Tuning a nanobody against a DUF3263 protein

The target is a DUF3263 domain-containing protein from Actinomycetes.

Target sequence: MPCQDELSAEERAILEVETSWWTIAATKERAIEQRLGISTTRYYLLLSQLLDDERAWHYDPPLIGRLRDLRDQRLAERGSTVFPENSHIR

Starting nanobody, numbered sequentially along the chain: QVQLVESGGGLVQAGGSLRLSCAASGRTFRILPMGWFRQAPGKEREFVAAIYWSDGDTYYADSVKGRFTISRDNAKNTVYLQMNSLKPEDTAVYYCAAAVPDEDSDDPFAETMYWGQGTQVTVSS

Predicted structure:
Amino acid sequence: MPCQDELSAEERAILEVETSWWTIAATKERAIEQRLGISTTRYYLLLSQLLDDERAWHYDPPLIGRLRDLRDQRLAERGSTVFPENSHIR
Amino acid sequence: QVQLVESGGGLVQAGGSLRLSCAASGRTFRILPMGWFRQAPGKEREFVAAIYWSDGDTYYADSVKGRFTISRDNAKNTVYLQMNSLKPEDTAVYYCAAAVPDEDSDDPFAETMYWGQGTQVTVSS
């Protein structure tokens, strides 16, 4: 039985998909469906929650660090290289 | 608007070597995860190798480990597949693929795939 402090099998599968989904299927959407059986909308919600979860960080710090950096870069690129009216000032 | 152009396929004898190239062109914001798939006649397209970031992560199908090497030239945005010790079962059309951000999605991790048109590799016995 998994330890209660550890990621669930579903949570680990999400991280596996982020690491190497091309080994599962030819598109990310198919890999998500085949490995997890959930919608892409739910997948990305769960992934977003995992990126801010201390359990995920302790499970694989290099992966979580890379994914957080990628999130920040893509949000910055959308704000800096596309029409600014899609960004909201805080 | 990424276009992928493969080259380097051809006919080679078993035990020989080939090097495939895939050049990505068009607008890119960063180095893309890129890789290779292959499809033999009558079979499904299968994963061969991928390189996710230029400095780190490569992945190989079990059937090619130790024989194939994926590498990247970041200045040219080009990926190479060095294929050594080729076997007749390696005969297939080899497709280059790239994962790019899905700019139509609000999710920063959403990706879409661009595919090349493929290059034939034939390994004779």
């Amino acid at each position: 039985m998994p330890c209660q402090d550890e990621l669930s099998a579903e949570e680990r599968a999400i991280l596996e998909v982020e690491t190497s989904w091309w080994t599962i299927a030819a598109t990310k959407e198919r890999a998500i469906e085949q490995r997890l059986g959930i919608s892409t909308t739910r997948y990305y919600l769960l992934l977003s929650q995992l990126l801010d979860d201390e359990r995920a960080w302790h499970y694989d710090p290099p992966l979580i660090g890379r994914l957080r950096d990628l999130r920040d870069q893509r949000l910055a690129e959308r704000g800096s290289t596309v029409f600014p009216e899609n960004s909201h000032i805080r | 608007q990424v276009q992928l152009v493969e080259s380097g396929g051809g006919l080679v004898q078993a035990g020989g070597s080939l090097r495939l190239s895939c050049a990505a062109s068009g607008r890119t914001f960063r180095i893309l995860p890129m890789g290779w798939f292959r499809q033999a006649p009558g079979k499904e397209r299968e994963f061969v190798a991928a390189i996710y970031w230029s400095d780190g992560d490569t992945y190989y199908a079990d059937s090619v480990k130790g024989r194939f090497t994926i590498s990247r030239d970041n200045a040219k945005n080009t990926v190479y597949l060095q294929m050594n010790s080729l076997k007749p079962e390696d005969t297939a059309v080899y497709y280059c693929a790239a994962a790019v951000p899905d700019e139509d999605s609000d999710d920063p991790f959403a990706e879409t795939m661009y595919w090349g048109q493929g290059t034939q590799v034939t390994v004779s016995s």

Every structure and binding effect described here is a computed prediction, and none has been measured.

What does G35T do in the binder's CDR1? It scores about level with the starting design, which remains the incumbent, or best design so far. Glycine only grazes the target's W22, whereas threonine rests against it, as does the binder's P33. Meanwhile, binder A99 and M113 leave W22 and binder W53 leaves target R66, so gains and losses may cancel.

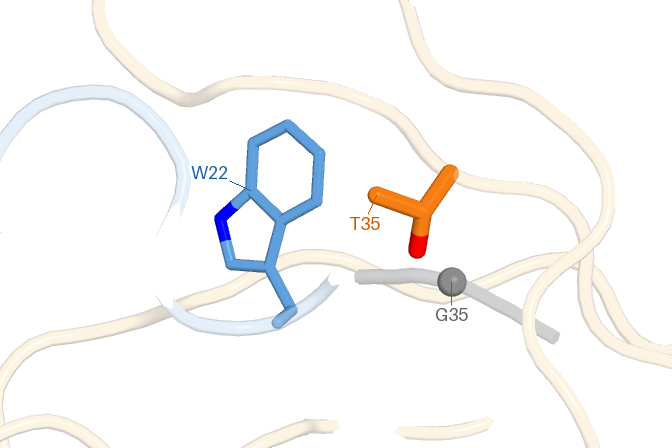
G35T beside target W22, with the old side chain in gray, the new one in orange and target residues in blue. Here and below, any dashes link polar atoms that lie close in one sampled model; the text follows the consensus of the predictions, so the two can differ.

Does removing a hydroxyl with Y59F in CDR2 matter? The predicted effect is neutral, and the incumbent stays. Both rings lie against the target's T19 and S20, which suggests that the tyrosine hydroxyl adds little here.

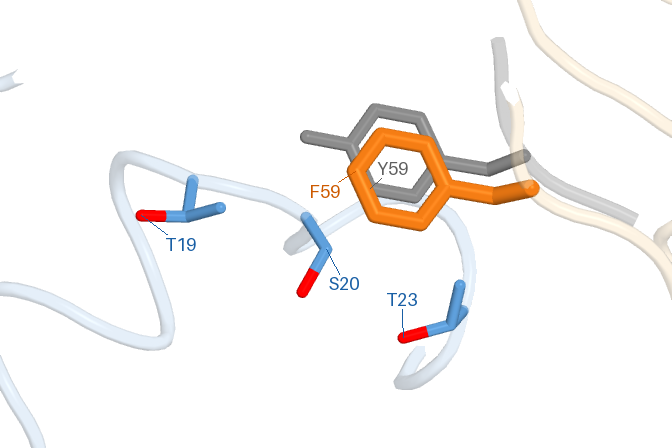
Y59F with target T19, S20 and T23.

How do R30E in CDR1 and D107I and A110G in CDR3 fare together? This mutant scores below the incumbent and is dropped. Originally, binder R30 hydrogen-bonds to target Q73, while D107 and A110 sit against target Y44. The mutant cannot be placed reliably, so its contacts offer no explanation. Reversing a charge or loosening the loop with glycine could each contribute.

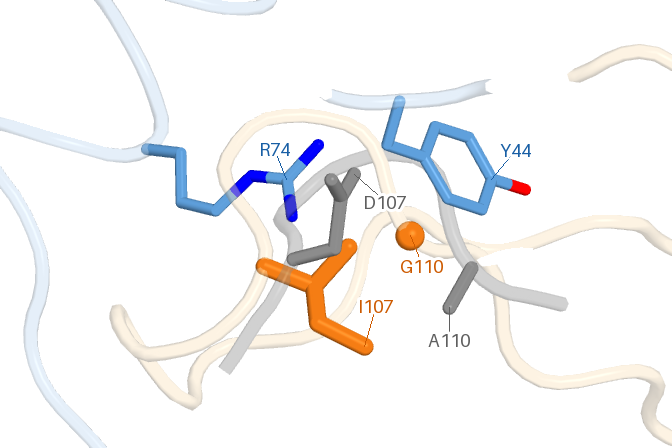
D107I and A110G with target Y44 and R74.

What about Y52T in CDR2 with D107W in CDR3? The pair is expected to enhance affinity greatly, and the mutant becomes the incumbent. Binder Y52 only brushes target residues T19 through W22, and threonine makes no lasting contact there. At binder position 107, aspartate touches target Y44, while tryptophan covers both T41 and Y44.

A broad, uncharged ring plausibly suits this helix face better than a carboxylate, although neither mutation is tested alone. The gain comes despite a lost salt bridge between binder D57 and target R66.

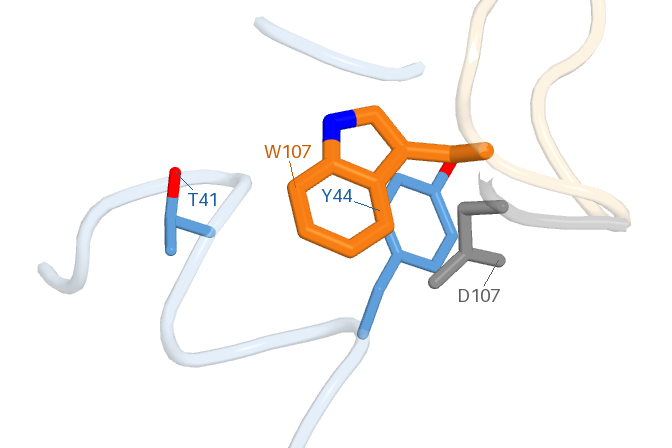
D107W with target T41 and Y44.

What happens when Y59D puts an acid in CDR2? The predicted effect is strongly negative, so tyrosine stays. In the incumbent, its ring lies on the target's S20 and T23, while the mutant has no dependable binding geometry. A short, charged side chain probably cannot replace that flat surface, and it is costly to shield from water.

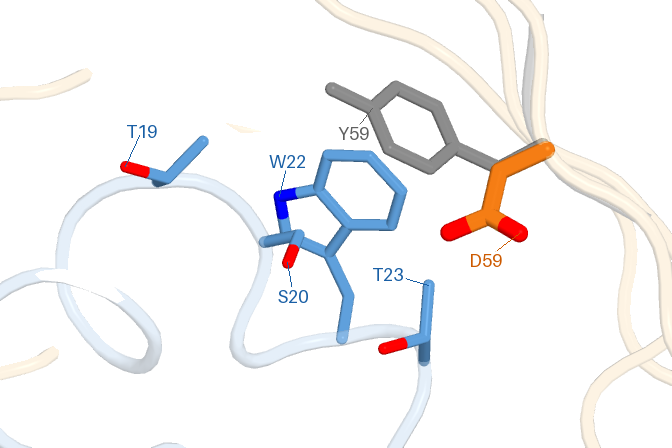
Y59D laid onto the incumbent's pose, with target T19, S20, W22 and T23.

How does CDR3 respond to S105T and A110Y? The mutant scores far below the incumbent and is set aside. Beforehand, binder S105 skims target R78 and A110 fits against target Y44. The mutant's placement is too uncertain to interpret. Tyrosine may be too large for the alanine's space, but the added branch at 105 could also matter.

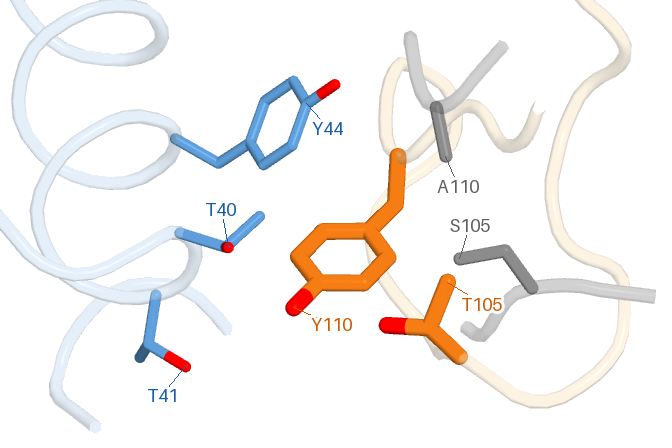
A110Y and S105T with target T40, T41 and Y44.

Where does Y59F combined with A110L land? It is expected to reduce affinity sharply, and neither mutation is kept. Phenylalanine retains the contacts with target S20 and T23, and leucine still meets target Y44, but binder E111 stops packing against target K28.

Those modest changes hardly explain the drop. Since Y59F alone is neutral in the starting design, suspicion falls on A110L, whose bulk may disturb the neighboring loop residues.

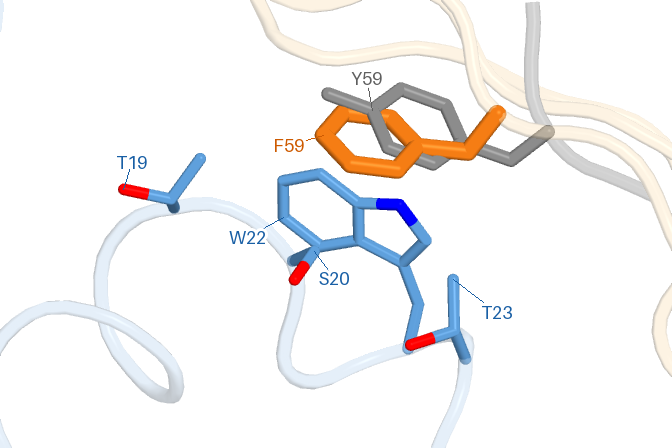
Y59F with target T19, S20, W22 and T23.

What comes of pairing Y59W in CDR2 with S105R in CDR3? The predicted effect is negative, leaving the incumbent in place. Tryptophan adds target W22 to the existing S20 and T23 contacts. Arginine trades serine's glancing contact with target R78 for a salt bridge to target E29, and binder E111 loses its packing against target W21. New contacts do not guarantee a better prediction, and this mutant cannot tell us which mutation is responsible.

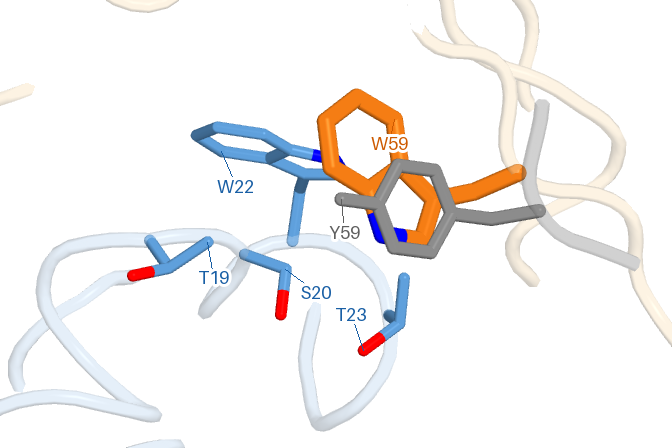
Y59W with target T19, S20, W22 and T23.

What is the effect of F109L, alone in CDR3? It scores above the incumbent and replaces it. Phenylalanine occupies a largely hydrophobic pocket lined by the target's Y44, L47, L51, L67, L70 and R71. Leucine gives up Y44 and L51 but keeps the rest, along with the backbone hydrogen bond to target K28.

The smaller side chain may let the loop settle more comfortably. Binder P101 now reaches target R74, P108 reaches target R71, and R30 hydrogen-bonds to target Q73, although binder E111 loses packing against target W21 and K28.

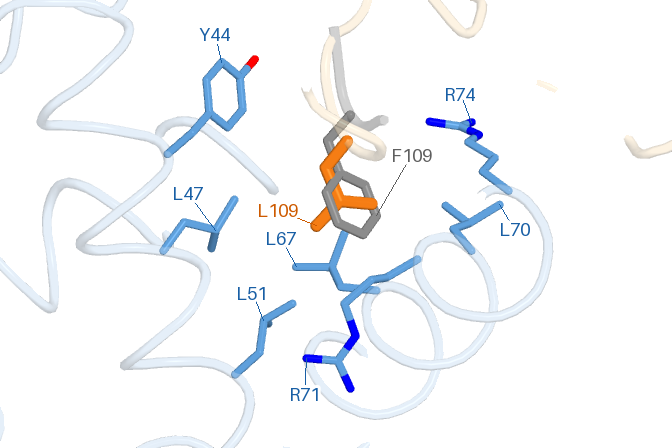
F109L among target Y44, L47, L51, L67, L70 and R71.

Does switching to leucine's isomer with L109I make a difference? The predicted effect is large and negative, so leucine is retained. Isoleucine touches the target's Y44, L47, L51 and R71, but loses L67, L70 and the backbone hydrogen bond to K28. Binder E111 also loses its hydrogen bond to target W21 and pairs with target R66. Isoleucine branches right beside the backbone, which may force the loop into a different fit.

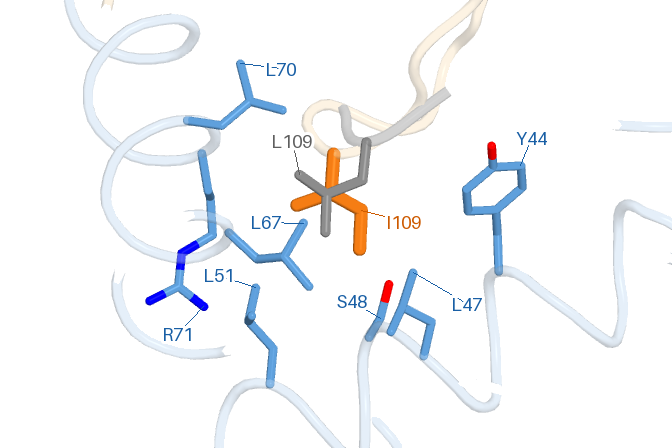
L109I among target Y44, L47, L51, L67, L70 and R71.

How about A50G in CDR2 with P101D and L109A in CDR3? This combination scores far below the incumbent and is discarded. It alters three contact points: binder A50 on target W22, P101 on target R74, and L109 in the pocket. No trustworthy pose emerges. An underfilled pocket is a reasonable guess, as is greater flexibility from adding glycine and removing proline.

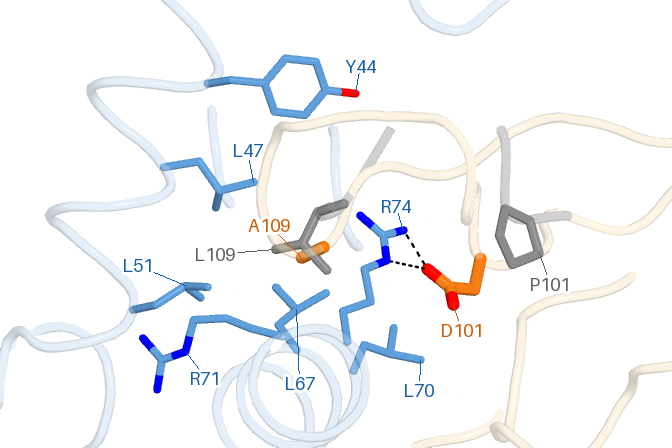
L109A and P101D with target L47, L67, L70, R71 and R74.

What follows from R30Q in CDR1 plus S105E and W107L in CDR3? Together they are expected to reduce affinity substantially, and the incumbent stands. Binder position 30 loses its hydrogen bond to target Q73, and 105 loses its backbone hydrogen bond to target R78. Leucine at 107 keeps target Y44 and L45 but misses T41.

The whole binder also shifts, with framework F37 leaving target W22 and A26, and F47 leaving target T23. The loss cannot be assigned to any single mutation.

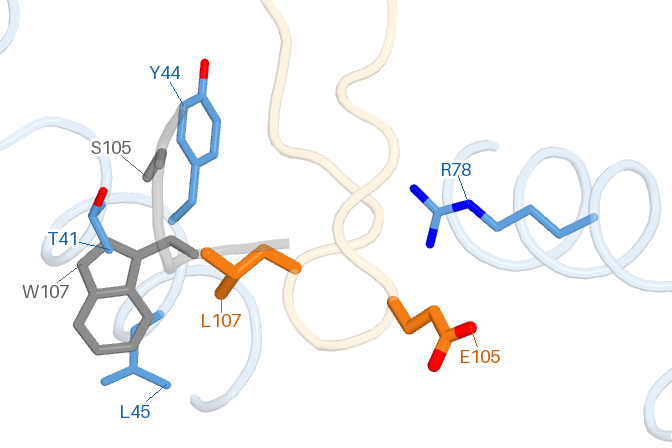
W107L and S105E with target T41, Y44, L45 and R78, the old binder laid onto the new pose.

What if Y59G in CDR2 accompanies P101L and P108R in CDR3? The mutant falls far below the incumbent in the predictions and goes no further. In the incumbent, Y59 covers target S20 and T23, P101 meets target R74, and P108 lies against target R71 and L75 while its backbone hydrogen-bonds to R74. The mutant's arrangement is unresolved. Removing a ring, freeing two proline-constrained positions and putting arginine near target arginines could all be costly.

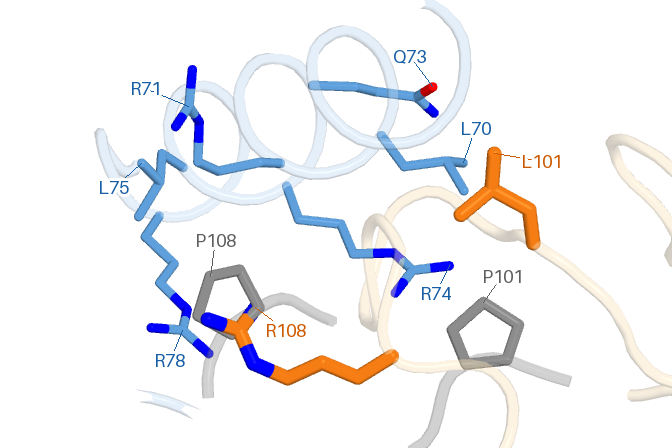
P108R and P101L laid onto the incumbent's pose, with target R71, R74, L75 and R78.

How does the binder take P33V in CDR1, the reversion T52Y in CDR2 and E111Q in CDR3? The predicted effect is positive, and all three carry forward. Valine, like proline, rests on target W22. Tyrosine keeps the W22 contact that threonine makes in this background and adds a hydrogen bond to the backbone of target T19.

Binder E111 forms a salt bridge with target K28 but also sits near the negatively charged target E18. Glutamine gives up the bridge, keeps the hydrogen bond to target W21, and packs against W21 and K28. Relief of charge repulsion may help, though its share is not isolated.

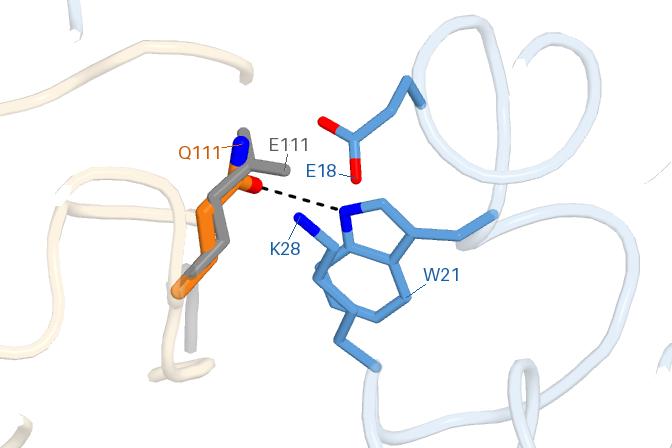
E111Q with target E18, W21 and K28.

What do V33M in CDR1 and Y52H and Y59W in CDR2 bring? They are expected to enhance affinity, making this mutant the incumbent. Methionine maintains the contact with target W22. Histidine leaves target T19 and W22 to lie against R66 and hydrogen-bond to it. Tryptophan covers target T19, S20 and W22, as tyrosine does, and extends to T23. Framework F37 trades target W22 for A26. The benefit may come from a better collective fit around this patch.

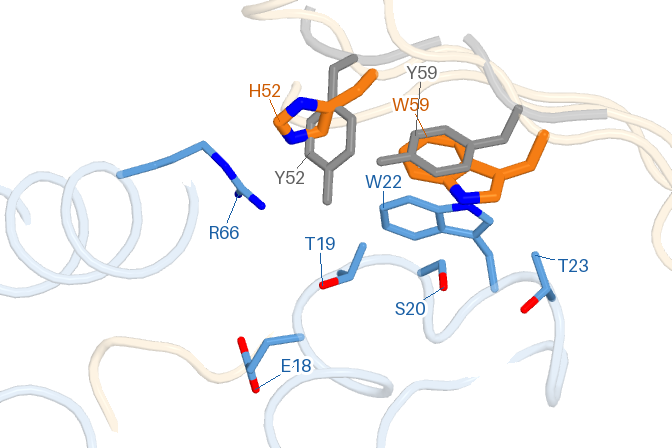
Y59W and Y52H with target T19, S20, W22, T23 and R66.

What does reverting just one of those, with W59Y, reveal? Predicted affinity is essentially unchanged, and the incumbent keeps its tryptophan. Tyrosine retains only target S20, but binder F37 and H52 pick up target W22, and binder E44 forms a salt bridge with the target's R30. These contacts may compensate. The tie suggests that the preceding gain owes more to V33M, Y52H or both than to Y59W.

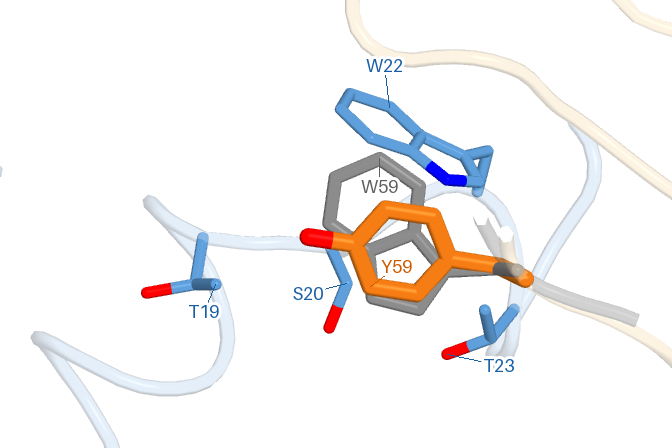
W59Y with target T19, S20, W22 and T23.

The best design overall carries P33M, Y52H, Y59W, D107W, F109L and E111Q. It scores far above the starting nanobody, and its interface is predicted with confidence.

Final sequence: QVQLVESGGGLVQAGGSLRLSCAASGRTFRILMMGWFRQAPGKEREFVAAIHWSDGDTWYADSVKGRFTISRDNAKNTVYLQMNSLKPEDTAVYYCAAAVPDEDSDWPLAQTMYWGQGTQVTVSS

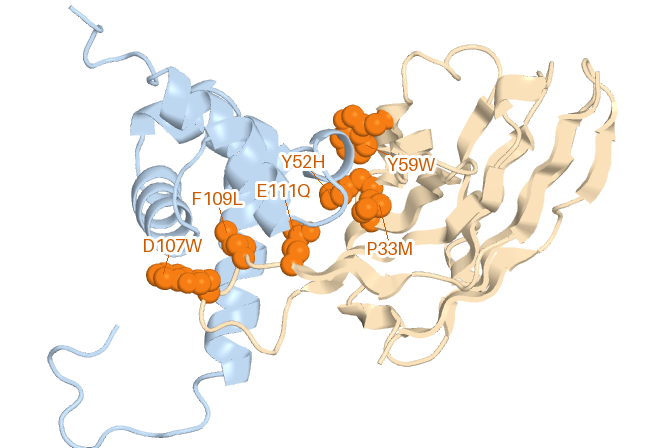
The final complex, with the target in pale blue, the binder in pale orange and side chains that differ from the start as orange spheres.

For this target, the predictions favor a CDR3 with closely fitted hydrophobic side chains. The clearest evidence is at binder position 109, where leucine, against target L47, L67, L70 and R71, outscores both phenylalanine and isoleucine in single mutations. Combined mutations support a broad tryptophan at 107 over target T41, Y44 and L45, a small alanine at 110, and a neutral hydrogen-bonding glutamine at 111 near target E18 and W21. The favored loop also keeps P101 and P108, along with backbone hydrogen bonds to target R78.

Around target W22, the predictions favor a nonpolar surface, supplied here by binder M33, F47, A50 and an aromatic residue at 59, where the choice of ring seems to matter little. Binder H52 offers a polar partner for target R66. The changes to avoid are aspartate at 59 and isoleucine at 109. Mutants that resize A110, replace S105 or R30, shrink W107 or L109, or remove those CDR3 prolines also score lower, though always with other mutations that may share the blame.